User: A glutamate sits beside an isoleucine and a valine on the strands of this target, a phenylacetic acid degradation protein from Burkholderiales. How does a nanobody fit such a surface?

The target sequence is: MTSTHPASPSAPDAISYFGIEVPFMQHIGLRPLRMDNDSCHTLLAMRPDLVNSRGDIHGGTLMSAFDFTLSGAARAHDPQRLGVITVDMTTHFYEPARTDLTVIGRCTRRGKSLAFCEGEIVDAAGTVVAVARAVFKLVARQPA

The starting nanobody is: EVQLVESGGGLVQAGGSLRLSCVASGITIGRALLAWYRQPPGNERDWVATILGKWKDYADSVKGRFTVSRDNAKNTLYLQMNSLEPEDTATYYCWDERRDIWGQGTLVTVSS

Predicted complex (target, then binder):
């Protein structure tokens, strides 16, 4: 018996995530908005299949959006040459997340091989629903 | 059809102030994710400020000098620019980030 690995249903028009394909981010419906020197923004559209039993967007989904967005900020100064590996991330959840969300990442400090980032998730009314801090290791971007 | 139209640019002396406006049509501005960008002569567009509801953020180069705001009744986004420097010379654009819609820009020239 052979396992098959079907292509993603959205694969015909795969979304570019600042020059790369990231199937998991496409799966959760994260939309890239911008990336520049020290900053990265993404949008997480509200969908019923993202919620927990209380009707709030699942905390794990928010953490996944933070991981991508803050790592984008970490490499934003040289995204064609740099990739990242997450070293750690701490997230505090302040408010229920029930609307489309803007995920905001900023690299606050870079050392020789480490980038220190912080982020927040803002709902449609402008309420900060979660914050995060993360450390990434900067590495050479793998060939496609 | 969604349109954004900037105005209020012009020539101003260093140290002076200017307020830019961006009038929106086809959307209700109060919940939109809006930004100001600027393009200095011969350079790429640079992010200036973003507003979403009550949330605001600014580029380091303009913090403390520029303030983004909006008037929901006039469906208008503002950029108040104080303590202007020659380096602030640029064409300023408003941008609806989620819809990827740009205005046509308004030129600000800061003379020394």
């Amino acid at each position: 018996m052979t396992s098959t690995h079907p292509a993603s249903p959205s694969a015909p028009d795969a979304i570019s995530y600042f020059g790369i394909e990231v199937p998991f981010m496409q799966h959760i419906g994260l939309r890239p908005l911008r990336m520049d020197n020290d900053s990265c923004h993404t949008l997480l559209a509200m969908r019923p299949d993202l919620v927990n039993s209380r009707g709030d967007i699942h905390g794990g989904t928010l953490m996944s959006a933070f991981d991508f967005t803050l790592s984008g900020a970490a490499r934003a100064h040289d995204p064609q040459r740099l990739g990242v590996i997450t070293v750690d991330m701490t997230t505090h959840f302040y408010e229920p997340a029930r609307t489309d969300l803007t995920v905001i990442g900023r690299c606050t400090r870079r050392g020789k091989s480490l980038a220190f980032c912080e982020g927040e998730i803002v709902d449609a009314a402008g309420t900060v629903v979660a914050v995060a801090r993360a450390v990434f290791k900067l590495v050479a971007r793998q060939p496609a | 059809e969604v349109q954004l139209v900037e105005s209020g640019g012009g020539l101003v002396q260093a140290g002076g102030s200017l307020r830019l406006s961006c009038v929106a049509s086809g959307i209700t501005i109060g919940r939109a994710l809006l930004a100001w960008y600027r393009q200095p002569p011969g350079n790429e567009r640079d992010w200036v400020a973003t507003i979403l509801g009550k949330w605001k953020d600014y580029a380091d180069s303009v913090k403390g000098r520029f303030t983004v705001s909006r008037d929901n009744a006039k469906n208008t986004l503002y950029l108040q620019m104080n303590s202007l420097e020659p380096e602030d010379t640029a064409t300023y654009y408003c941008w609806d980030e989620r819809r990827d819609i740009w205005g046509q820009g308004t030129l600000v020239t800061v003379s020394s």

Expert: All structures and binding outcomes here are computed predictions, not measurements. Numbering runs sequentially along each chain, with no antibody scheme.

That glutamate is the target's E120, next to I104 and V122. The binder's CDR2 covers this patch and the adjoining loop, while its CDR3 reaches target R31, L33 and L43. Each mutant is compared with the baseline, the best design so far.

User: What does D57R do in the binder's CDR2?

Expert: The modelled interface deteriorates sharply. Binder D57 has no steady target contact in the starting design, yet reversing its charge leaves no reliable pose. The contacts don't explain this.

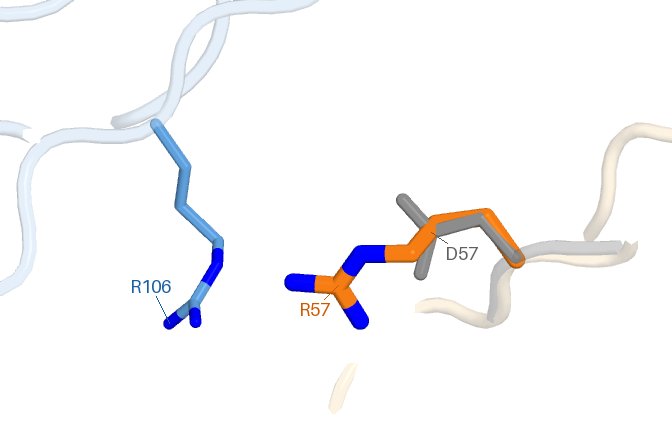
D57R is laid onto the baseline pose near target R106, with the old side chain gray, the new one orange and target residues blue. Only one of the repeated predictions is pictured each time, with dashes for its possible hydrogen bonds; the discussion ignores those that don't recur across predictions.

User: What about L52K, in the same loop?

Expert: It is strongly disfavored by the calculation. Binder L52 rests against target V122, and with lysine the nanobody has no dependable placement. A charged group probably suits this hydrophobic contact poorly.

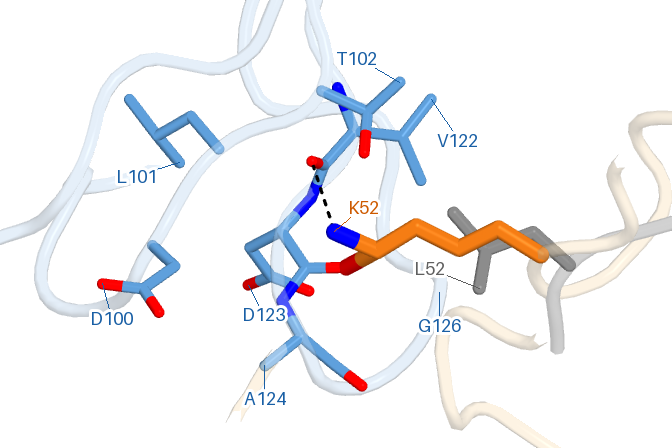
L52K is shown with target residues including T102, V122, D123 and A124.

User: And W55T, also in CDR2?

Expert: This is expected to hurt badly. Binder W55 lies across target I104, E120, V122 and G126, and hydrogen-bonds to E120. The mutant yields no trustworthy pose, presumably because threonine is far too small to span that patch.

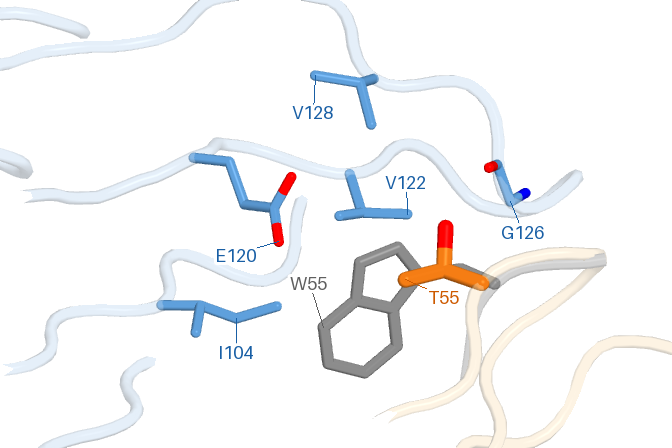
W55T is overlaid on the baseline pose beside target I104, E120, V122, G126 and V128.

User: How does L33A fare in the binder's CDR1?

Expert: The modelled interface deteriorates greatly. Binder L33 only grazes the target's own L33 and T102, but alanine leaves the docking uncertain. So light a contact hardly explains the loss; the leucine may also support the neighboring binder loops.

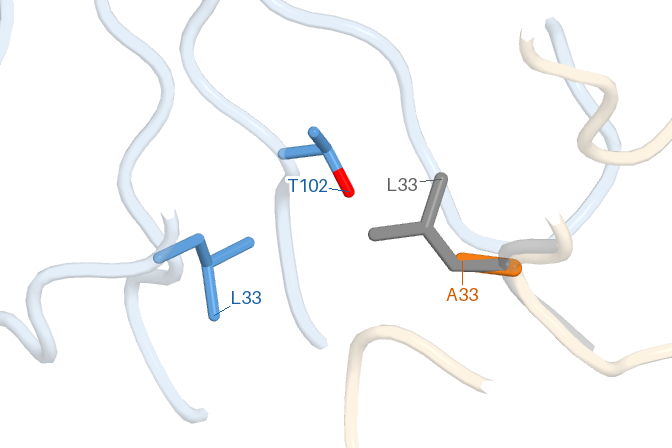
L33A is placed on the baseline pose next to target L33 and T102.

User: What happens next door, with A32S?

Expert: The calculation strongly disfavors it. Binder A32 makes no lasting contact with the target, and the serine mutant has no reliable pose. The added hydroxyl might disturb CDR1's shape, though the contacts offer no explanation.

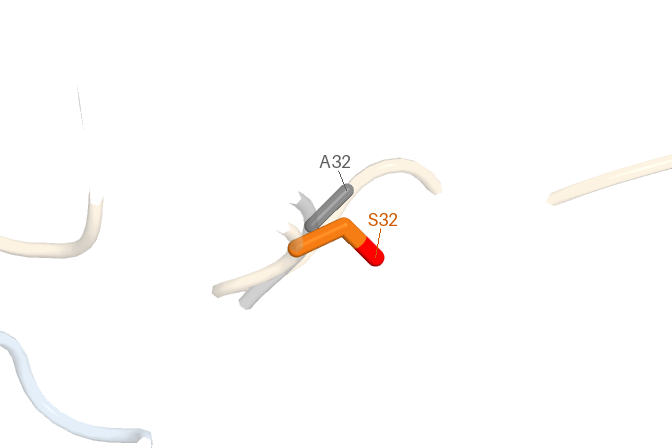
A32S is overlaid on the baseline pose, with no target residue close enough to draw.

User: What does R98Q do in CDR3?

Expert: The modelled interface holds about level, and the baseline stays. Binder R98 has a backbone hydrogen bond to target R31, leans on L43 and forms a salt bridge with D100. Glutamine keeps the hydrogen bond and packing but gives up the salt bridge, suggesting that the charge adds little.

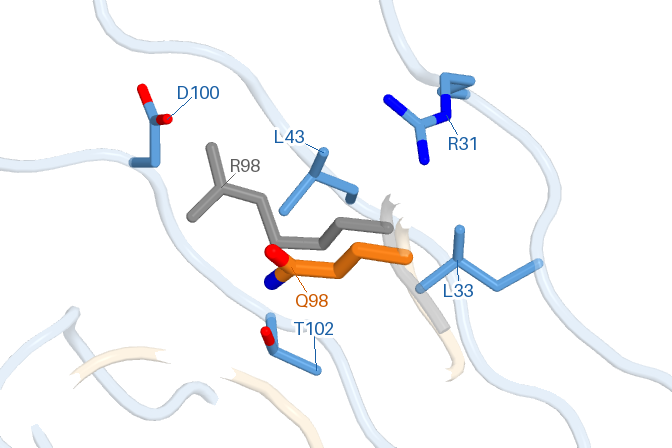
R98Q is shown with target R31, L33, L43, D100 and T102.

User: How about W55F?

Expert: It is expected to hurt severely, and no credible pose emerges. Phenylalanine is aromatic, but it is smaller than tryptophan and has no ring NH to donate to target E120. An aromatic ring alone seems insufficient.

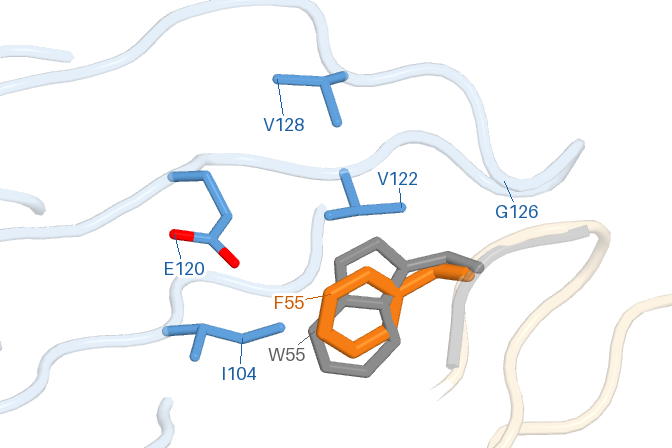
W55F is shown among target I104, E120, V122, G126 and V128.

User: And G30E in CDR1?

Expert: The modelled interface improves, and G30E enters the baseline. Neither glycine nor glutamate holds a steady target contact here, so the cause is unclear. Replacing a flexible glycine might settle the loop.

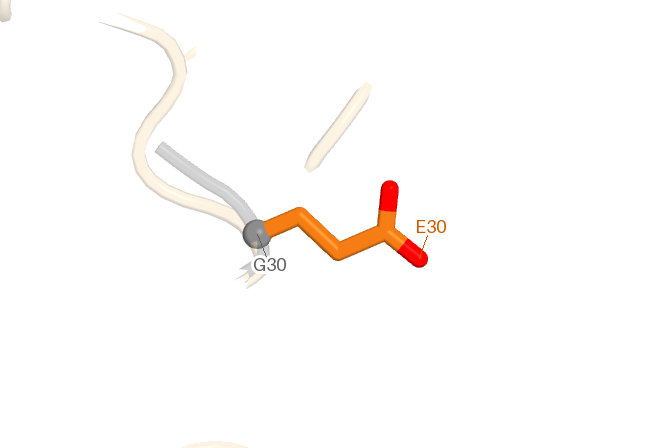
G30E is shown with no target residue near enough to draw.

User: What comes of R31S on the binder?

Expert: It is heavily disfavored by the calculation. Binder R31 hydrogen-bonds to the backbone of target A124 and rests on A125. With serine the pose becomes unreliable, plausibly because the short side chain cannot reach that loop.

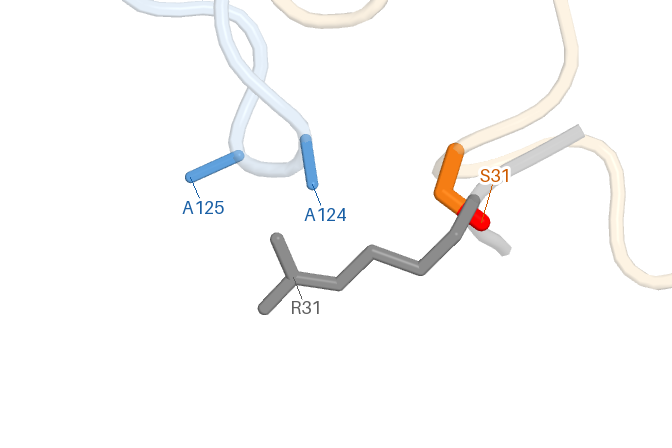
R31S is shown beside target A124 and A125.

User: And R31N at the same position?

Expert: The modelled interface again deteriorates sharply, with no dependable pose. Asparagine can donate hydrogen bonds, but like serine it is short and neutral. Arginine's reach toward target A124, its charge, or both may be needed.

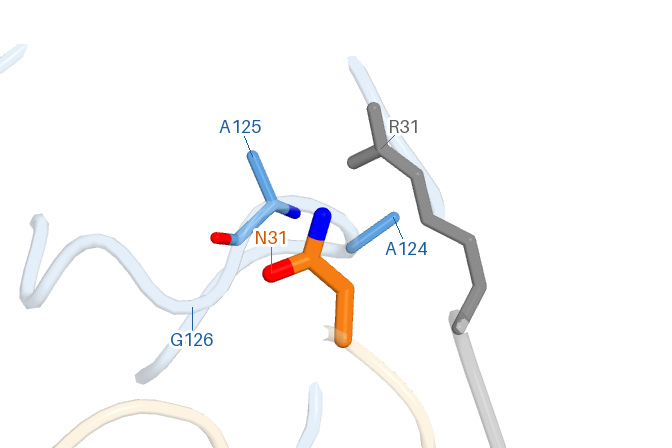
R31N is shown beside target A124, A125 and G126.

User: What does R98Y do?

Expert: It is expected to help, and joins G30E in the baseline. Going into this substitution, binder R98 has its backbone hydrogen bond to target R31, packing against L43 and a hydrogen bond to T102. Tyrosine preserves all of that and also meets target L33. Its ring likely suits the leucines, while its hydroxyl suits the threonine.

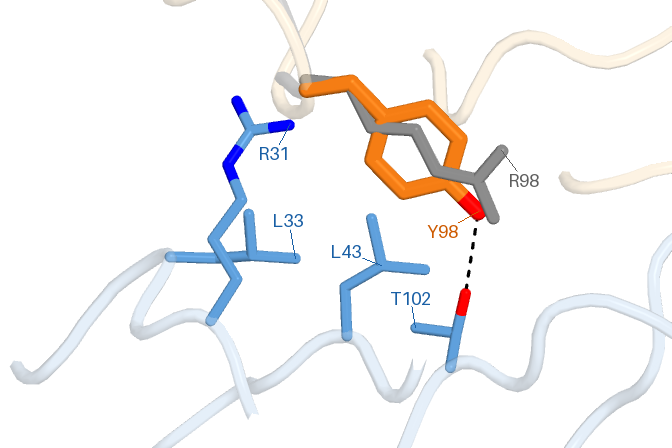
R98Y is shown with target R31, L33, L43 and T102.

User: How does W55Y compare with this baseline?

Expert: The modelled interface deteriorates, though less drastically than with threonine or phenylalanine. Tyrosine retains the packing on target I104, E120, V122 and G126, hydrogen-bonds to E120 and adds V128. However, binder D57 now lies close to E120, putting like charges together. That repulsion, or a poorer fit of the smaller ring, may outweigh the added contact.

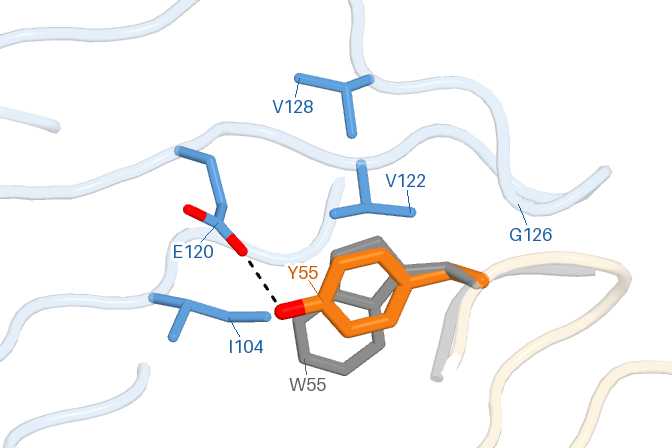
W55Y is shown among target I104, E120, V122, G126 and V128.

User: What about Y98L?

Expert: The calculation disfavors it by a wide margin. Leucine still nestles against target L33 and L43, but the hydrogen bond to T102 and the backbone bond to target R31 both disappear. Arginine, glutamine and tyrosine all keep that backbone bond, so leucine may shift how CDR3 sits. Hydrophobic packing alone appears inadequate.

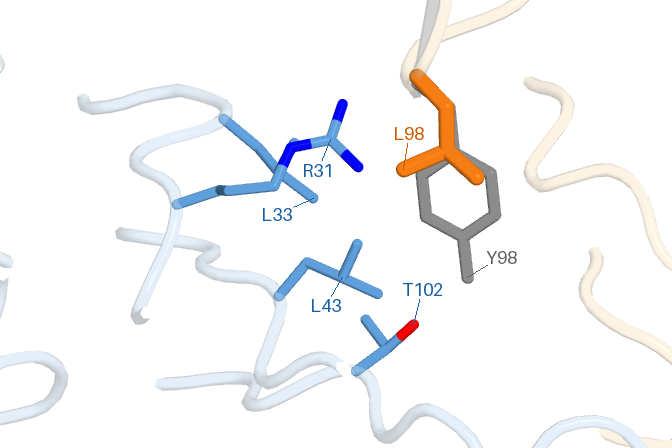
Y98L is shown with target R31, L33, L43 and T102.

User: What is the outcome for L52N?

Expert: It is expected to hurt considerably. Asparagine is close to leucine in size, but putting its polar amide where binder L52 meets target V122 leaves no convincing pose. Together with the lysine mutant, this points to a need for hydrophobic character.

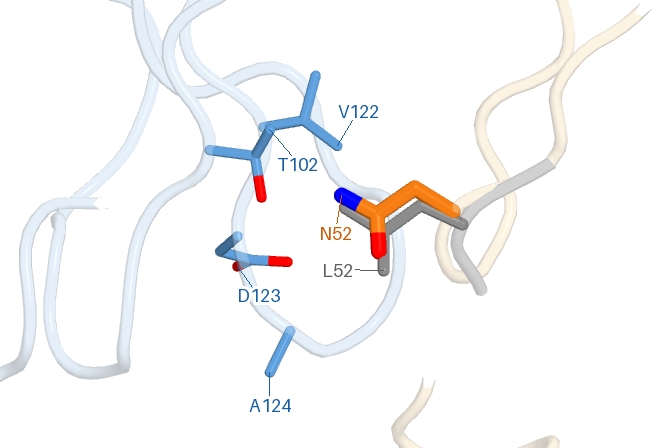
L52N is laid onto the baseline pose near target T102, V122, D123 and A124.

User: And W55H?

Expert: The modelled interface deteriorates steeply, and the placement is uncertain. Histidine offers a ring NH, but its small, polar ring probably cannot cover target I104 and V122 while reaching E120. Only tryptophan and tyrosine, which combine a large aromatic surface with a donor, give a defined pose among the residues tried.

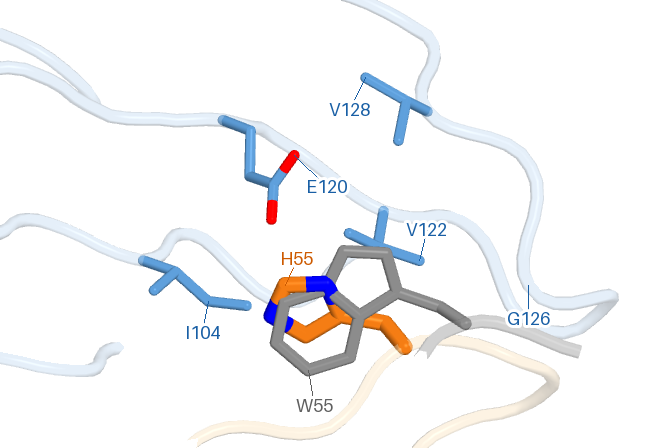
W55H is shown among target I104, E120, V122, G126 and V128.

User: What does K54L do in CDR2?

Expert: It is disfavored by the calculation. Binder K54 runs along target G126 and T127, hydrogen-bonds to T127 and pairs backbone to backbone with A125. Leucine retains only the backbone pairing. A long, flexible side chain with a polar tip seems better matched to this loop.

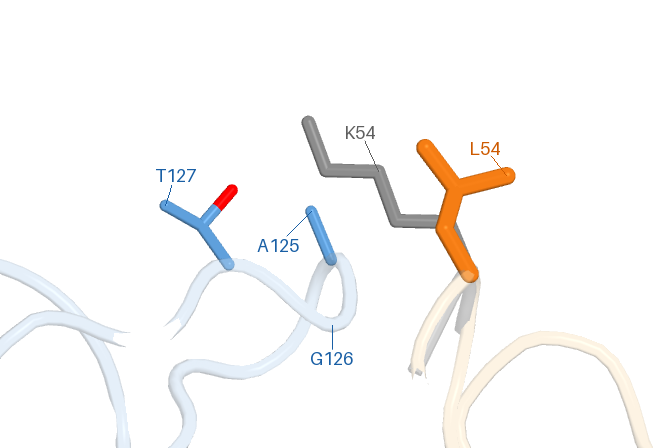
K54L is shown beside target A125, G126 and T127.

User: How does D57W fare?

Expert: This is expected to hurt a great deal. In the current baseline, binder D57 forms a salt bridge with target R106, and with tryptophan there is no reliable pose. Losing the charged partner, adding a bulky ring, or both could be responsible.

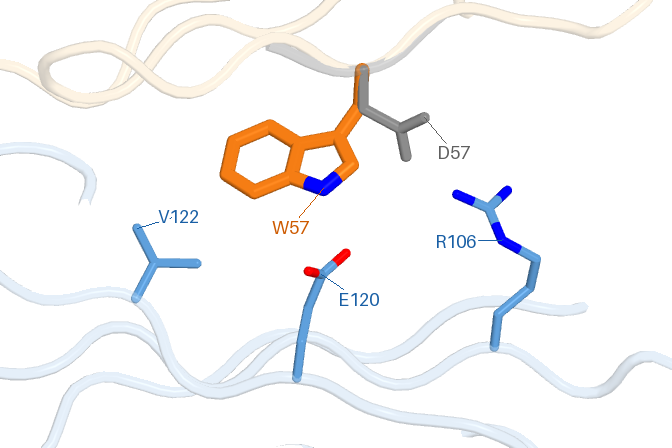
D57W is overlaid on the baseline pose near target R106, E120 and V122.

User: And D57R on the current baseline?

Expert: The modelled interface improves, and D57R is carried forward. Binder position 57 trades its salt bridge with target R106 for one with E120, the glutamate that binder W55 also engages.

The same substitution is strongly disfavored in the starting design, which lacks G30E and R98Y. Those changes may steady the pose enough for arginine to use E120, but no mutant separates their roles in this reversal.

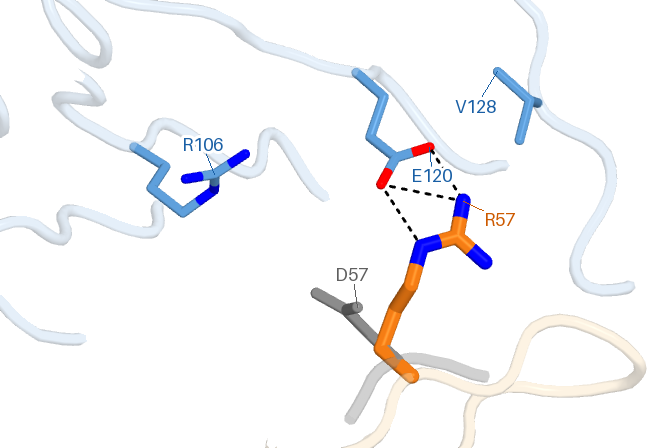
D57R is shown with target R106, E120 and V128.

User: Which design comes out best overall?

Expert: The one carrying G30E+R98Y+D57R. Its modelled interface is confidently placed and greatly improved over the start.

Its sequence is: EVQLVESGGGLVQAGGSLRLSCVASGITIERALLAWYRQPPGNERDWVATILGKWKRYADSVKGRFTVSRDNAKNTLYLQMNSLEPEDTATYYCWDEYRDIWGQGTLVTVSS

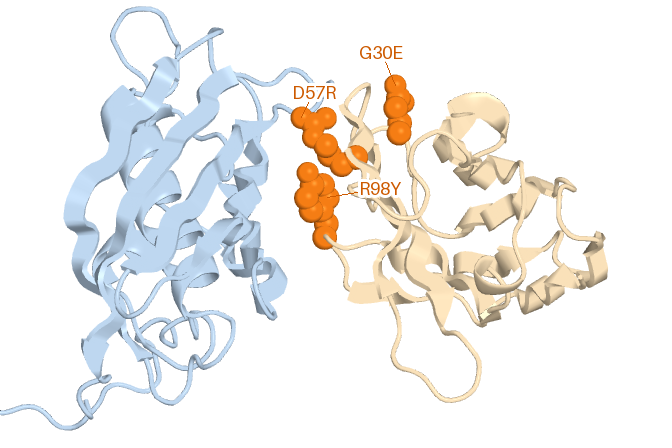
The final complex has the target in pale blue, the binder in pale orange and the side chains that differ from the start as orange spheres.

User: So what does this target want from a binder?

Expert: The predictions favor a CDR2 built around W55, whose broad ring covers target I104 and V122 while donating a hydrogen bond to E120. Around it, they favor hydrophobic L52 against target V122 and long, polar-tipped K54 along G126 and T127. Binder R57 adds a salt bridge to E120, but is favored only in the design that already has E30 and Y98.

In CDR3, they favor tyrosine at 98, packing against target L33 and L43 while hydrogen-bonding to T102 and keeping the backbone bond to target R31. In the final model, binder W95 and E97 also lie against target R34, with E97 forming a salt bridge there and a hydrogen bond to H41, though neither position is tested by substitution.

In CDR1, they favor keeping binder R31 against target A124, along with binder A32, L33 and E30, which matter despite little or no direct contact.

On the binder, the predictions argue against smaller side chains at 55, polar ones at 52, short ones at 31, leucine at 54 or 98, and tryptophan at 57.